# A nanobody on a dynein light chain: reading an interface one substitution at a time

Target, a dynein light chain: MSEDMQQEAVEVAQEAMDKYNIEKEIAHHIKKEFDARKGATWHCIVGRNFGSFVTHETKHFIYFYLGHCAILLFKTQ

Starting binder, a nanobody (VHH): QVQLVESGGGLVQAGGSLRLSCAASGFTSPIKLDAWYRQAPGKEREWVAAITVAGGLTKYADSVKGRFTISRDNAKNTVYLQMNSLKPEDTAVYYCYVYSGGEYWGQGTQVTVSA

This is the structural model for those sequences.
Amino acid sequence: MSEDMQQEAVEVAQEAMDKYNIEKEIAHHIKKEFDARKGATWHCIVGRNFGSFVTHETKHFIYFYLGHCAILLFKTQ
Amino acid sequence: QVQLVESGGGLVQAGGSLRLSCAASGFTSPIKLDAWYRQAPGKEREWVAAITVAGGLTKYADSVKGRFTISRDNAKNTVYLQMNSLKPEDTAVYYCYVYSGGEYWGQGTQVTVSA
Repeated sequence: MSEDMQQEAVEVAQEAMDKYNIEKEIAHHIKKEFDARKGATWHCIVGRNFGSFVTHETKHFIYFYLGHCAILLFKTQ
Repeated sequence: QVQLVESGGGLVQAGGSLRLSCAASGFTSPIKLDAWYRQAPGKEREWVAAITVAGGLTKYADSVKGRFTISRDNAKNTVYLQMNSLKPEDTAVYYCYVYSGGEYWGQGTQVTVSA
């Protein structure tokens, strides 16, 4: 993921966590925002403690902790 | 070689203050996010504070709001946690977390607050 896109992911995630407390709502906000800005199709998972194994478009994957949550965001197609 | 070096922990009486530092070196990608997490014995790691590098936006866990301040010196690539009005429940190992092309964790610094 490019430097600019990494920064954008962090900023959008922060905005989502300012608006929502429920993990599903946070994930929905991030996914919708990235679909709108970057084109479909993005997927987002927000949780505290989870494992994942996904296939994603090259350079379109990020995983980081923000506050109480781990955030996984990636693009397919 | 990427390194995160925490310092400033120690023993302090309740009501006292400490300032933690986390010096980052060896990063080839700009840091996007710094944070502090802590883990008390027998408990899960919990988030304490975060700062975004680009926007300088700070956020705090409810348990530390008004007492702790996160800040960053961009020239030194160092993040700080100023901890005031310390309580015994603040006793934990404090970990620096950095996102920069990937996740990086410090080795932790012990903070002990005596009653």

## The site and its surroundings

Dynein light chain is a small subunit of the dynein motor complex. The nanobody sits on two kinds of surface. One is a helix with a polar, acidic face: target residues Glu3, Gln6, Gln7, Glu11, Gln14 and Asp18, with Val10 as a greasy spot among them. The other is a strand rich in aromatic and aliphatic side chains, target Ile62 to Leu66, leading into a loop at Gly67 and His68.

In the starting design, CDR1 lies near the start of the helix, where binder Lys32 forms a salt bridge with target Glu3. CDR2 runs further along the same helix. CDR3 covers the strand and also reaches Gln6, while framework residues Tyr37, Trp47 and Trp105 rest against Tyr65 and Gly67. Every structure and every verdict on binding below is computed; nothing here has been measured.

Each mutant is compared with the baseline, meaning the best design so far. A substitution is carried forward only if it improves on that baseline.

## CDR3 and CDR1 over the strand

The first mutant carries Y99S, in CDR3. Predicted affinity decreases sharply, and the baseline stays as it is. Binder Tyr99 lies against target Gln6, Ile62 and Phe64, bridging the helix and the strand. With Ser99 the model no longer settles on a dependable placement, so no new contacts can be read. A likely reason is size: serine is too small to fill the space of an aromatic ring beside Ile62 and Phe64.

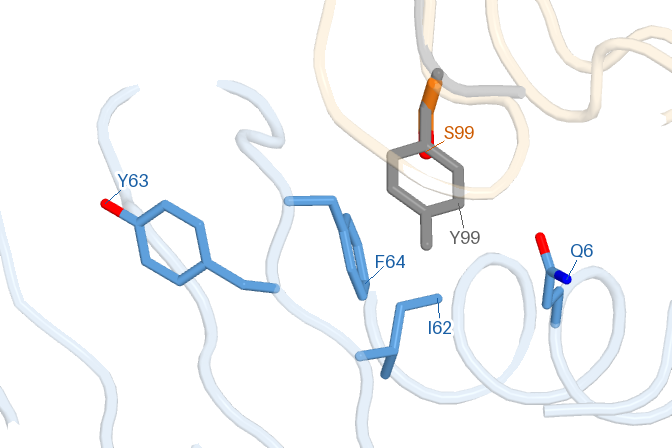
Y99S, with the old side chain in gray, the new one in orange and target residues Gln6, Ile62, Tyr63 and Phe64 in blue. Each close-up shows one of several predicted models, with close polar atoms joined by dashes; the discussion ignores those that don't recur across predictions.

The next mutant tests L33F, in CDR1, and is predicted to be strongly deleterious. The baseline is unchanged. Binder Leu33 touches target Leu66, one aliphatic side chain against another. Phenylalanine is also hydrophobic, yet the predicted complex loses its definition. Since greasiness is kept, the added bulk of the ring is the plausible problem, though no contacts are available to confirm it.

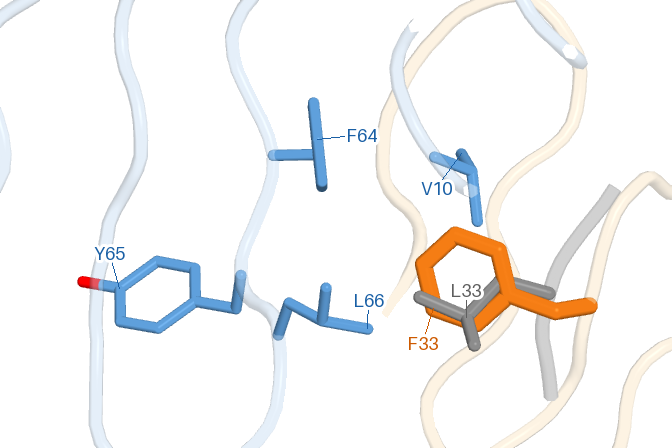
L33F, shown with target residues Val10, Phe64, Tyr65 and Leu66.

## The Tyr97 position and the CDR2 lysine

Y97L, in CDR3, is expected to reduce affinity greatly, so the baseline stands. Binder Tyr97 does two jobs: its side chain hydrogen-bonds to the backbone of target Tyr65, and it also lies against that residue. Leucine is hydrophobic but has neither an aromatic ring nor a polar group, which probably costs it both roles. The modelled pose is not reliable enough to show what replaces them.

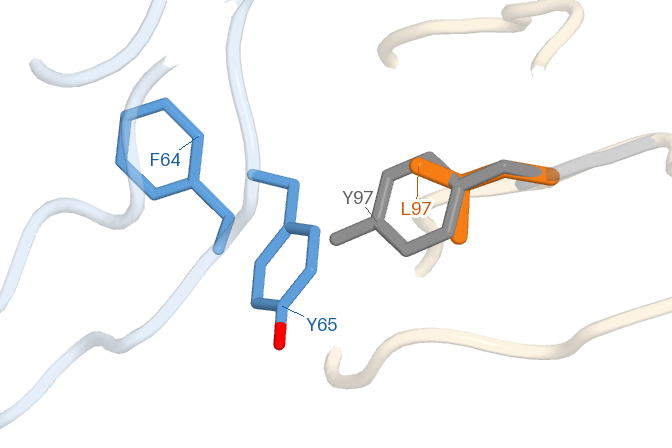
Y97L, laid onto the baseline's pose, with target residues Phe64 and Tyr65.

In CDR2, the substitution K59A brings another large drop in predicted affinity, and Lys59 is kept. This lysine forms a salt bridge with target Asp18 and rests against target Gln14. Alanine has no charge and only a stub of a side chain, so it cannot pair with Asp18. Losing that charge pair is the simplest explanation for a complex that the model can no longer place with any certainty.

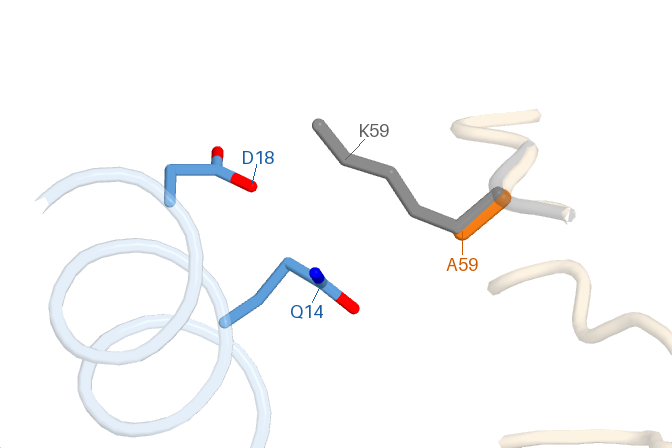
K59A, laid onto the baseline's pose, with target residues Gln14 and Asp18.

Back at position 97, Y97S is predicted to be highly deleterious, leaving the baseline in place. Serine keeps a hydroxyl group but gives up the ring. If polarity alone were enough beside target Tyr65, serine might be tolerated; the result suggests that size matters as well. Again, the binder has no well-defined position from which to read contacts.

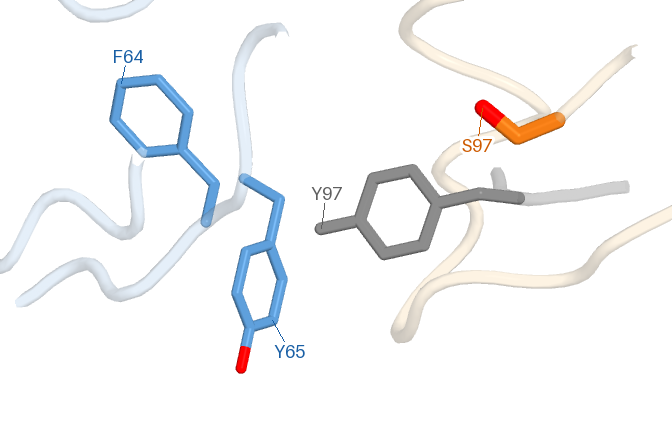
Y97S, shown with target residues Phe64 and Tyr65.

The substitution Y97F makes the opposite trade, keeping the ring and removing only the hydroxyl. Predicted affinity decreases just as markedly, and Tyr97 remains in the baseline. Phenylalanine's side chain cannot hydrogen-bond to the backbone of target Tyr65. That missing bond is the likely cost, although the uncertain pose leaves the inference without direct support.

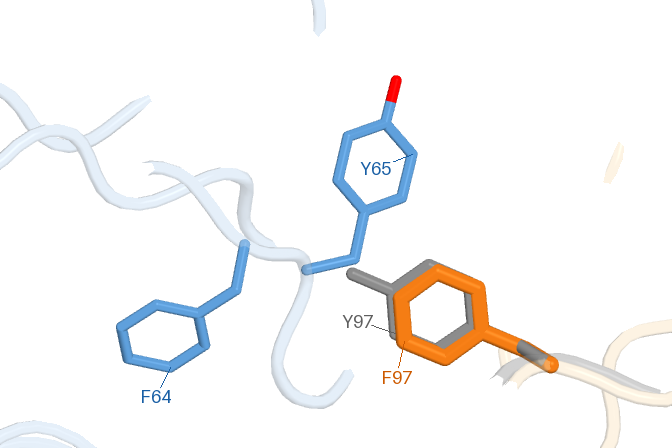
Y97F, laid onto the baseline's pose, with target residues Phe64 and Tyr65.

Y97N is also expected to reduce affinity by a large margin; it is not carried forward. Asparagine is polar and able to hydrogen-bond, but it is smaller than tyrosine and not aromatic. Like serine, it seems unable to make up for the lost ring against target Tyr65. The prediction offers no trustworthy contacts for it.

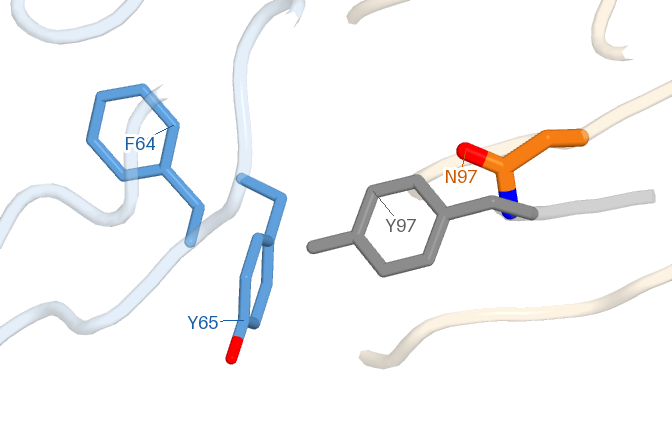
Y97N, shown with target residues Phe64 and Tyr65.

With Y97H, predicted affinity decreases plainly, though less severely than with the other replacements at this position so far. The baseline holds. His97 still lies against target Tyr65, but the hydrogen bond to that residue's backbone is gone. Nearby contacts also shift: binder Tyr99 and Gly101 lose their contacts with target Gln6, while binder Leu33 gains one with Val10. Glu103 moves from Tyr63 to Phe64 and hydrogen-bonds to the backbone of Tyr65. An aromatic, polar side chain appears to be a partial substitute for tyrosine.

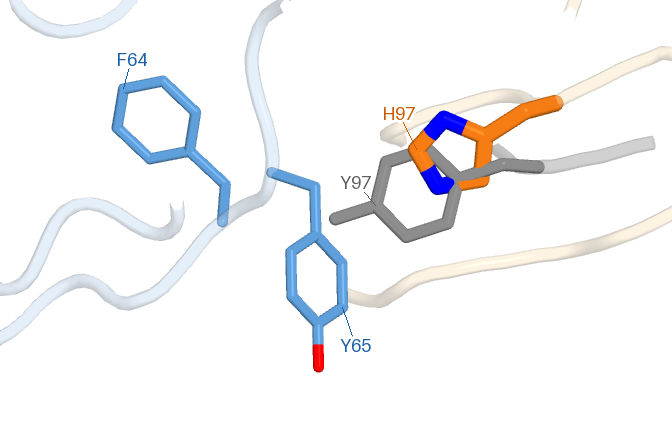
Y97H, shown with target residues Phe64 and Tyr65.

## CDR1 beside the helix

P30K, in CDR1, is predicted to be beneficial, and it is carried forward: the baseline now has Lys30. The original Pro30 rests against target Glu3. Lys30 instead hydrogen-bonds to Glu3 through its own backbone, and binder Glu103 gains contact with target Phe64. A positive charge near an acidic residue is a reasonable source of the gain, but the model shows no salt bridge from Lys30 itself, so this remains tentative.

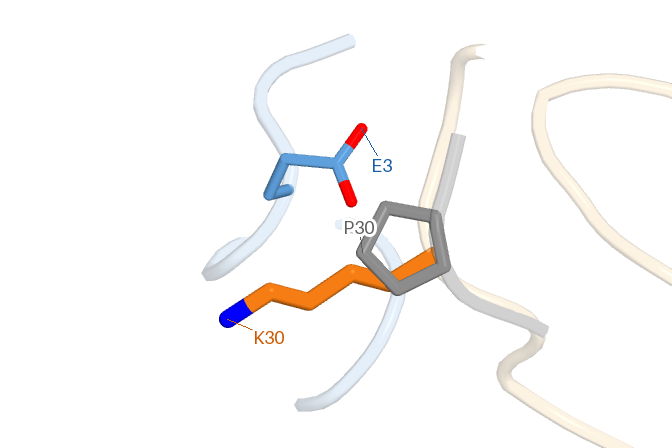
P30K, shown with target residue Glu3.

On this new baseline, L33N is expected to reduce affinity strongly, and Leu33 stays. Asparagine places a polar side chain where leucine meets target Leu66, in a neighborhood that also includes Val10 and Phe64. Polarity is a poor match for such greasy surroundings, which probably accounts for the loss. The predicted placement is too unsure to show where Asn33 would go.

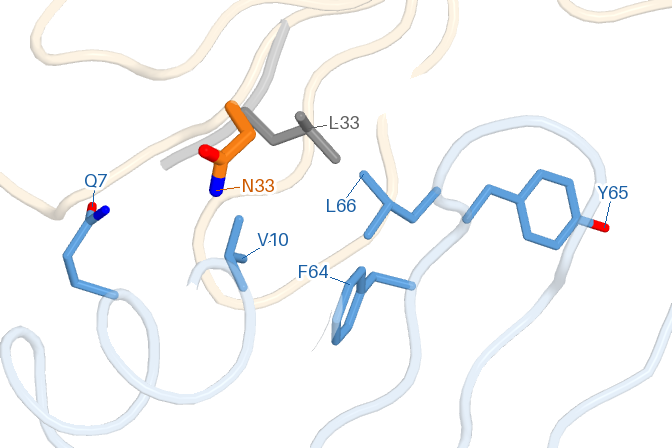
L33N, laid onto the baseline's pose, with target residues Gln7, Val10, Phe64, Tyr65 and Leu66.

## CDR3 against the helix and strand

The Y99F mutant is predicted to be deleterious, to a plain rather than a drastic degree, and Tyr99 is retained. Phe99 keeps its contacts with target Ile62 and Phe64 but exchanges Gln6 for Val10. The ring therefore still does much of the work. The missing hydroxyl may suit polar Gln6 less well, although no hydrogen bond from Tyr99 is seen in the baseline, so the contacts explain the drop only in part.

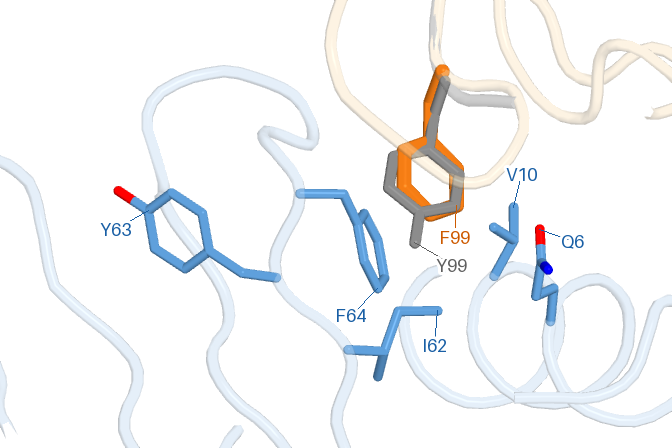
Y99F, shown with target residues Gln6, Val10, Ile62, Tyr63 and Phe64.

Y97V brings a steep fall in predicted affinity and leaves the baseline untouched. Valine is small, aliphatic and unable to hydrogen-bond through its side chain, so it lacks everything that Tyr97 offers target Tyr65. The outcome matches that of leucine, and here too the modelled complex is poorly defined.

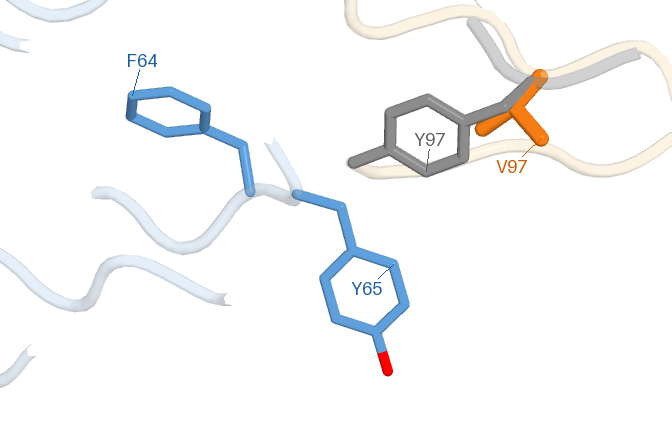
Y97V, laid onto the baseline's pose, with target residues Phe64 and Tyr65.

## CDR1 at Glu3 and Val10

S29H, in CDR1, is predicted to be neutral, and the baseline keeps Ser29. Both side chains suit this polar spot: Ser29 hydrogen-bonds to target Glu3, and His29 does the same while also lying against it. The extra contact brings no predicted gain, perhaps because the essential polar interaction is already there.

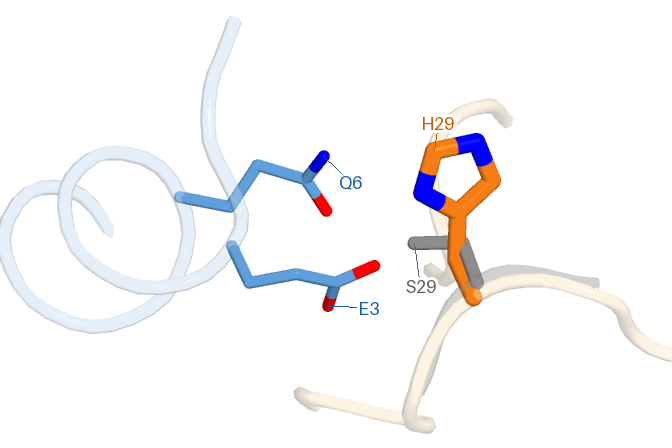
S29H, shown with target residues Glu3 and Gln6.

The L33I mutant is expected to enhance affinity, a clear improvement, so Ile33 joins Lys30 in the baseline. Where Leu33 touches target Leu66, Ile33 meets Val10 on the helix and Phe64 on the strand. Binder Glu103 gives up its contact with Phe64 in the process. Isoleucine is as greasy as leucine but differently branched, and that shape may fit this hydrophobic pocket better.

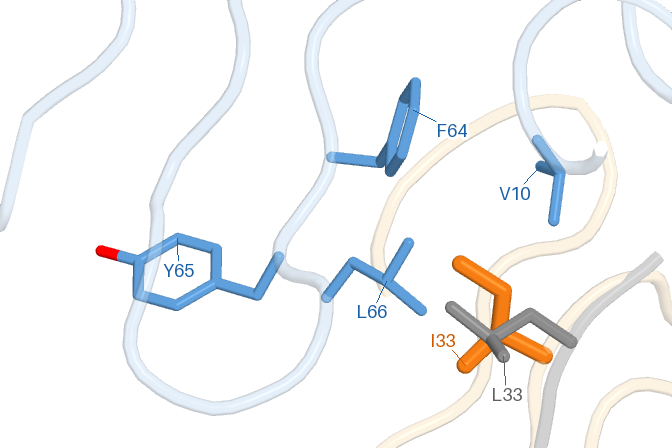
L33I, shown with target residues Val10, Phe64, Tyr65 and Leu66.

## The tip of CDR3

Y99N greatly decreases predicted affinity, and the baseline retains Tyr99. Asn99 gains a side-chain hydrogen bond to the backbone of target Tyr63, but it drops the contacts with Gln6, Ile62 and Phe64. Binder Glu103 also loses its contact with target Tyr65. One new polar bond evidently does not repay the loss of a large aromatic side chain on a hydrophobic surface.

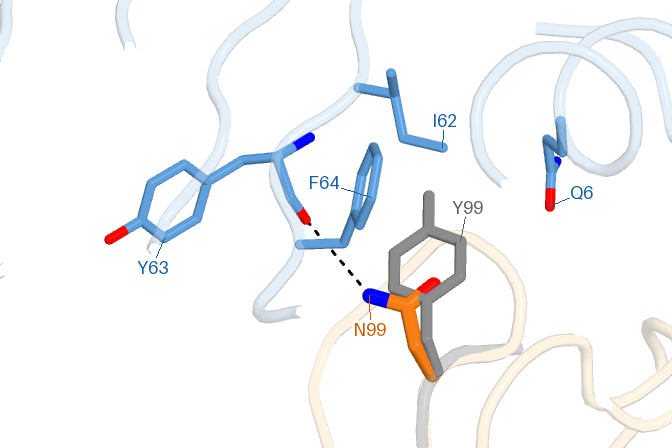
Y99N, shown with target residues Gln6, Ile62, Tyr63 and Phe64.

S100T, next door in CDR3, makes essentially no difference to predicted affinity and is not adopted. Ser100 only grazes target Gln6, and Thr100 has no lasting contact with the target at all. Around it, binder Ser29 gains a hydrogen bond to Gln6 while Gly101 loses its backbone hydrogen bond to the same residue. A small polar side chain replaces another at a spot that contributes little, so a neutral result is unsurprising.

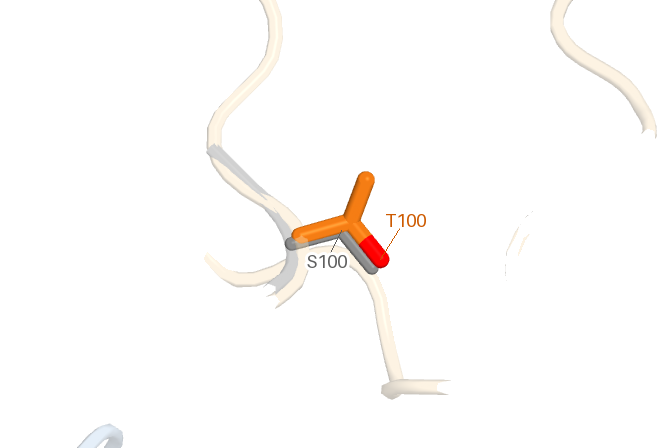
S100T, where no target residue is close enough to be drawn.

## The final design

The best design is the last baseline, which carries P30K and L33I: QVQLVESGGGLVQAGGSLRLSCAASGFTSKIKIDAWYRQAPGKEREWVAAITVAGGLTKYADSVKGRFTISRDNAKNTVYLQMNSLKPEDTAVYYCYVYSGGEYWGQGTQVTVSA

Its predicted affinity is far higher than that of the starting design, with moderate confidence in the modelled interface. Lys30 and Ile33 keep the contacts described above. Binder Lys32 now hydrogen-bonds to target Gln6 as well as pairing with Glu3, and Thr52 in CDR2 reaches Val10. These wider shifts cannot be assigned to either substitution alone.

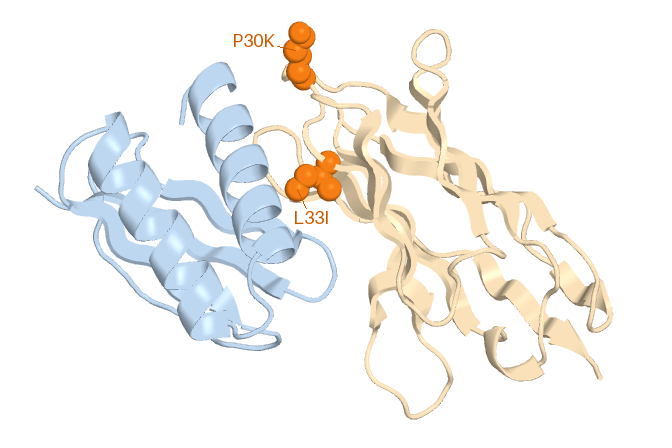
The whole final complex, with the target in pale blue, the binder in pale orange and the side chains changed from the start, Lys30 and Ile33, as orange spheres.

## What this target wants from a binder

The predictions favor tyrosine at binder position 97 above all. Target Tyr65 seems to call for an aromatic ring and a side-chain hydrogen bond together: phenylalanine lacks the bond, serine and asparagine lack the ring, and leucine and valine lack both. Histidine is the least damaging replacement, but still a loss.

Position 99 also favors tyrosine. A large aromatic side chain suits target Ile62 and Phe64, and small or purely polar replacements are best avoided. Phenylalanine is the milder compromise.

At position 33, the predictions favor a branched aliphatic side chain facing Val10 and Phe64, with isoleucine ahead of leucine. A bulkier ring or a polar amide is expected to do harm.

Along the acidic helix, positive charge is the theme. Lys59 opposite Asp18 should be kept, as alanine fails there. Lysine is preferred to proline at position 30 near Glu3, though the reason is less certain. Lys32 pairs with Glu3 too, but no substitution tests it. Positions 29 and 100 tolerate the changes tried, which makes them poor places to look for large gains with similar side chains.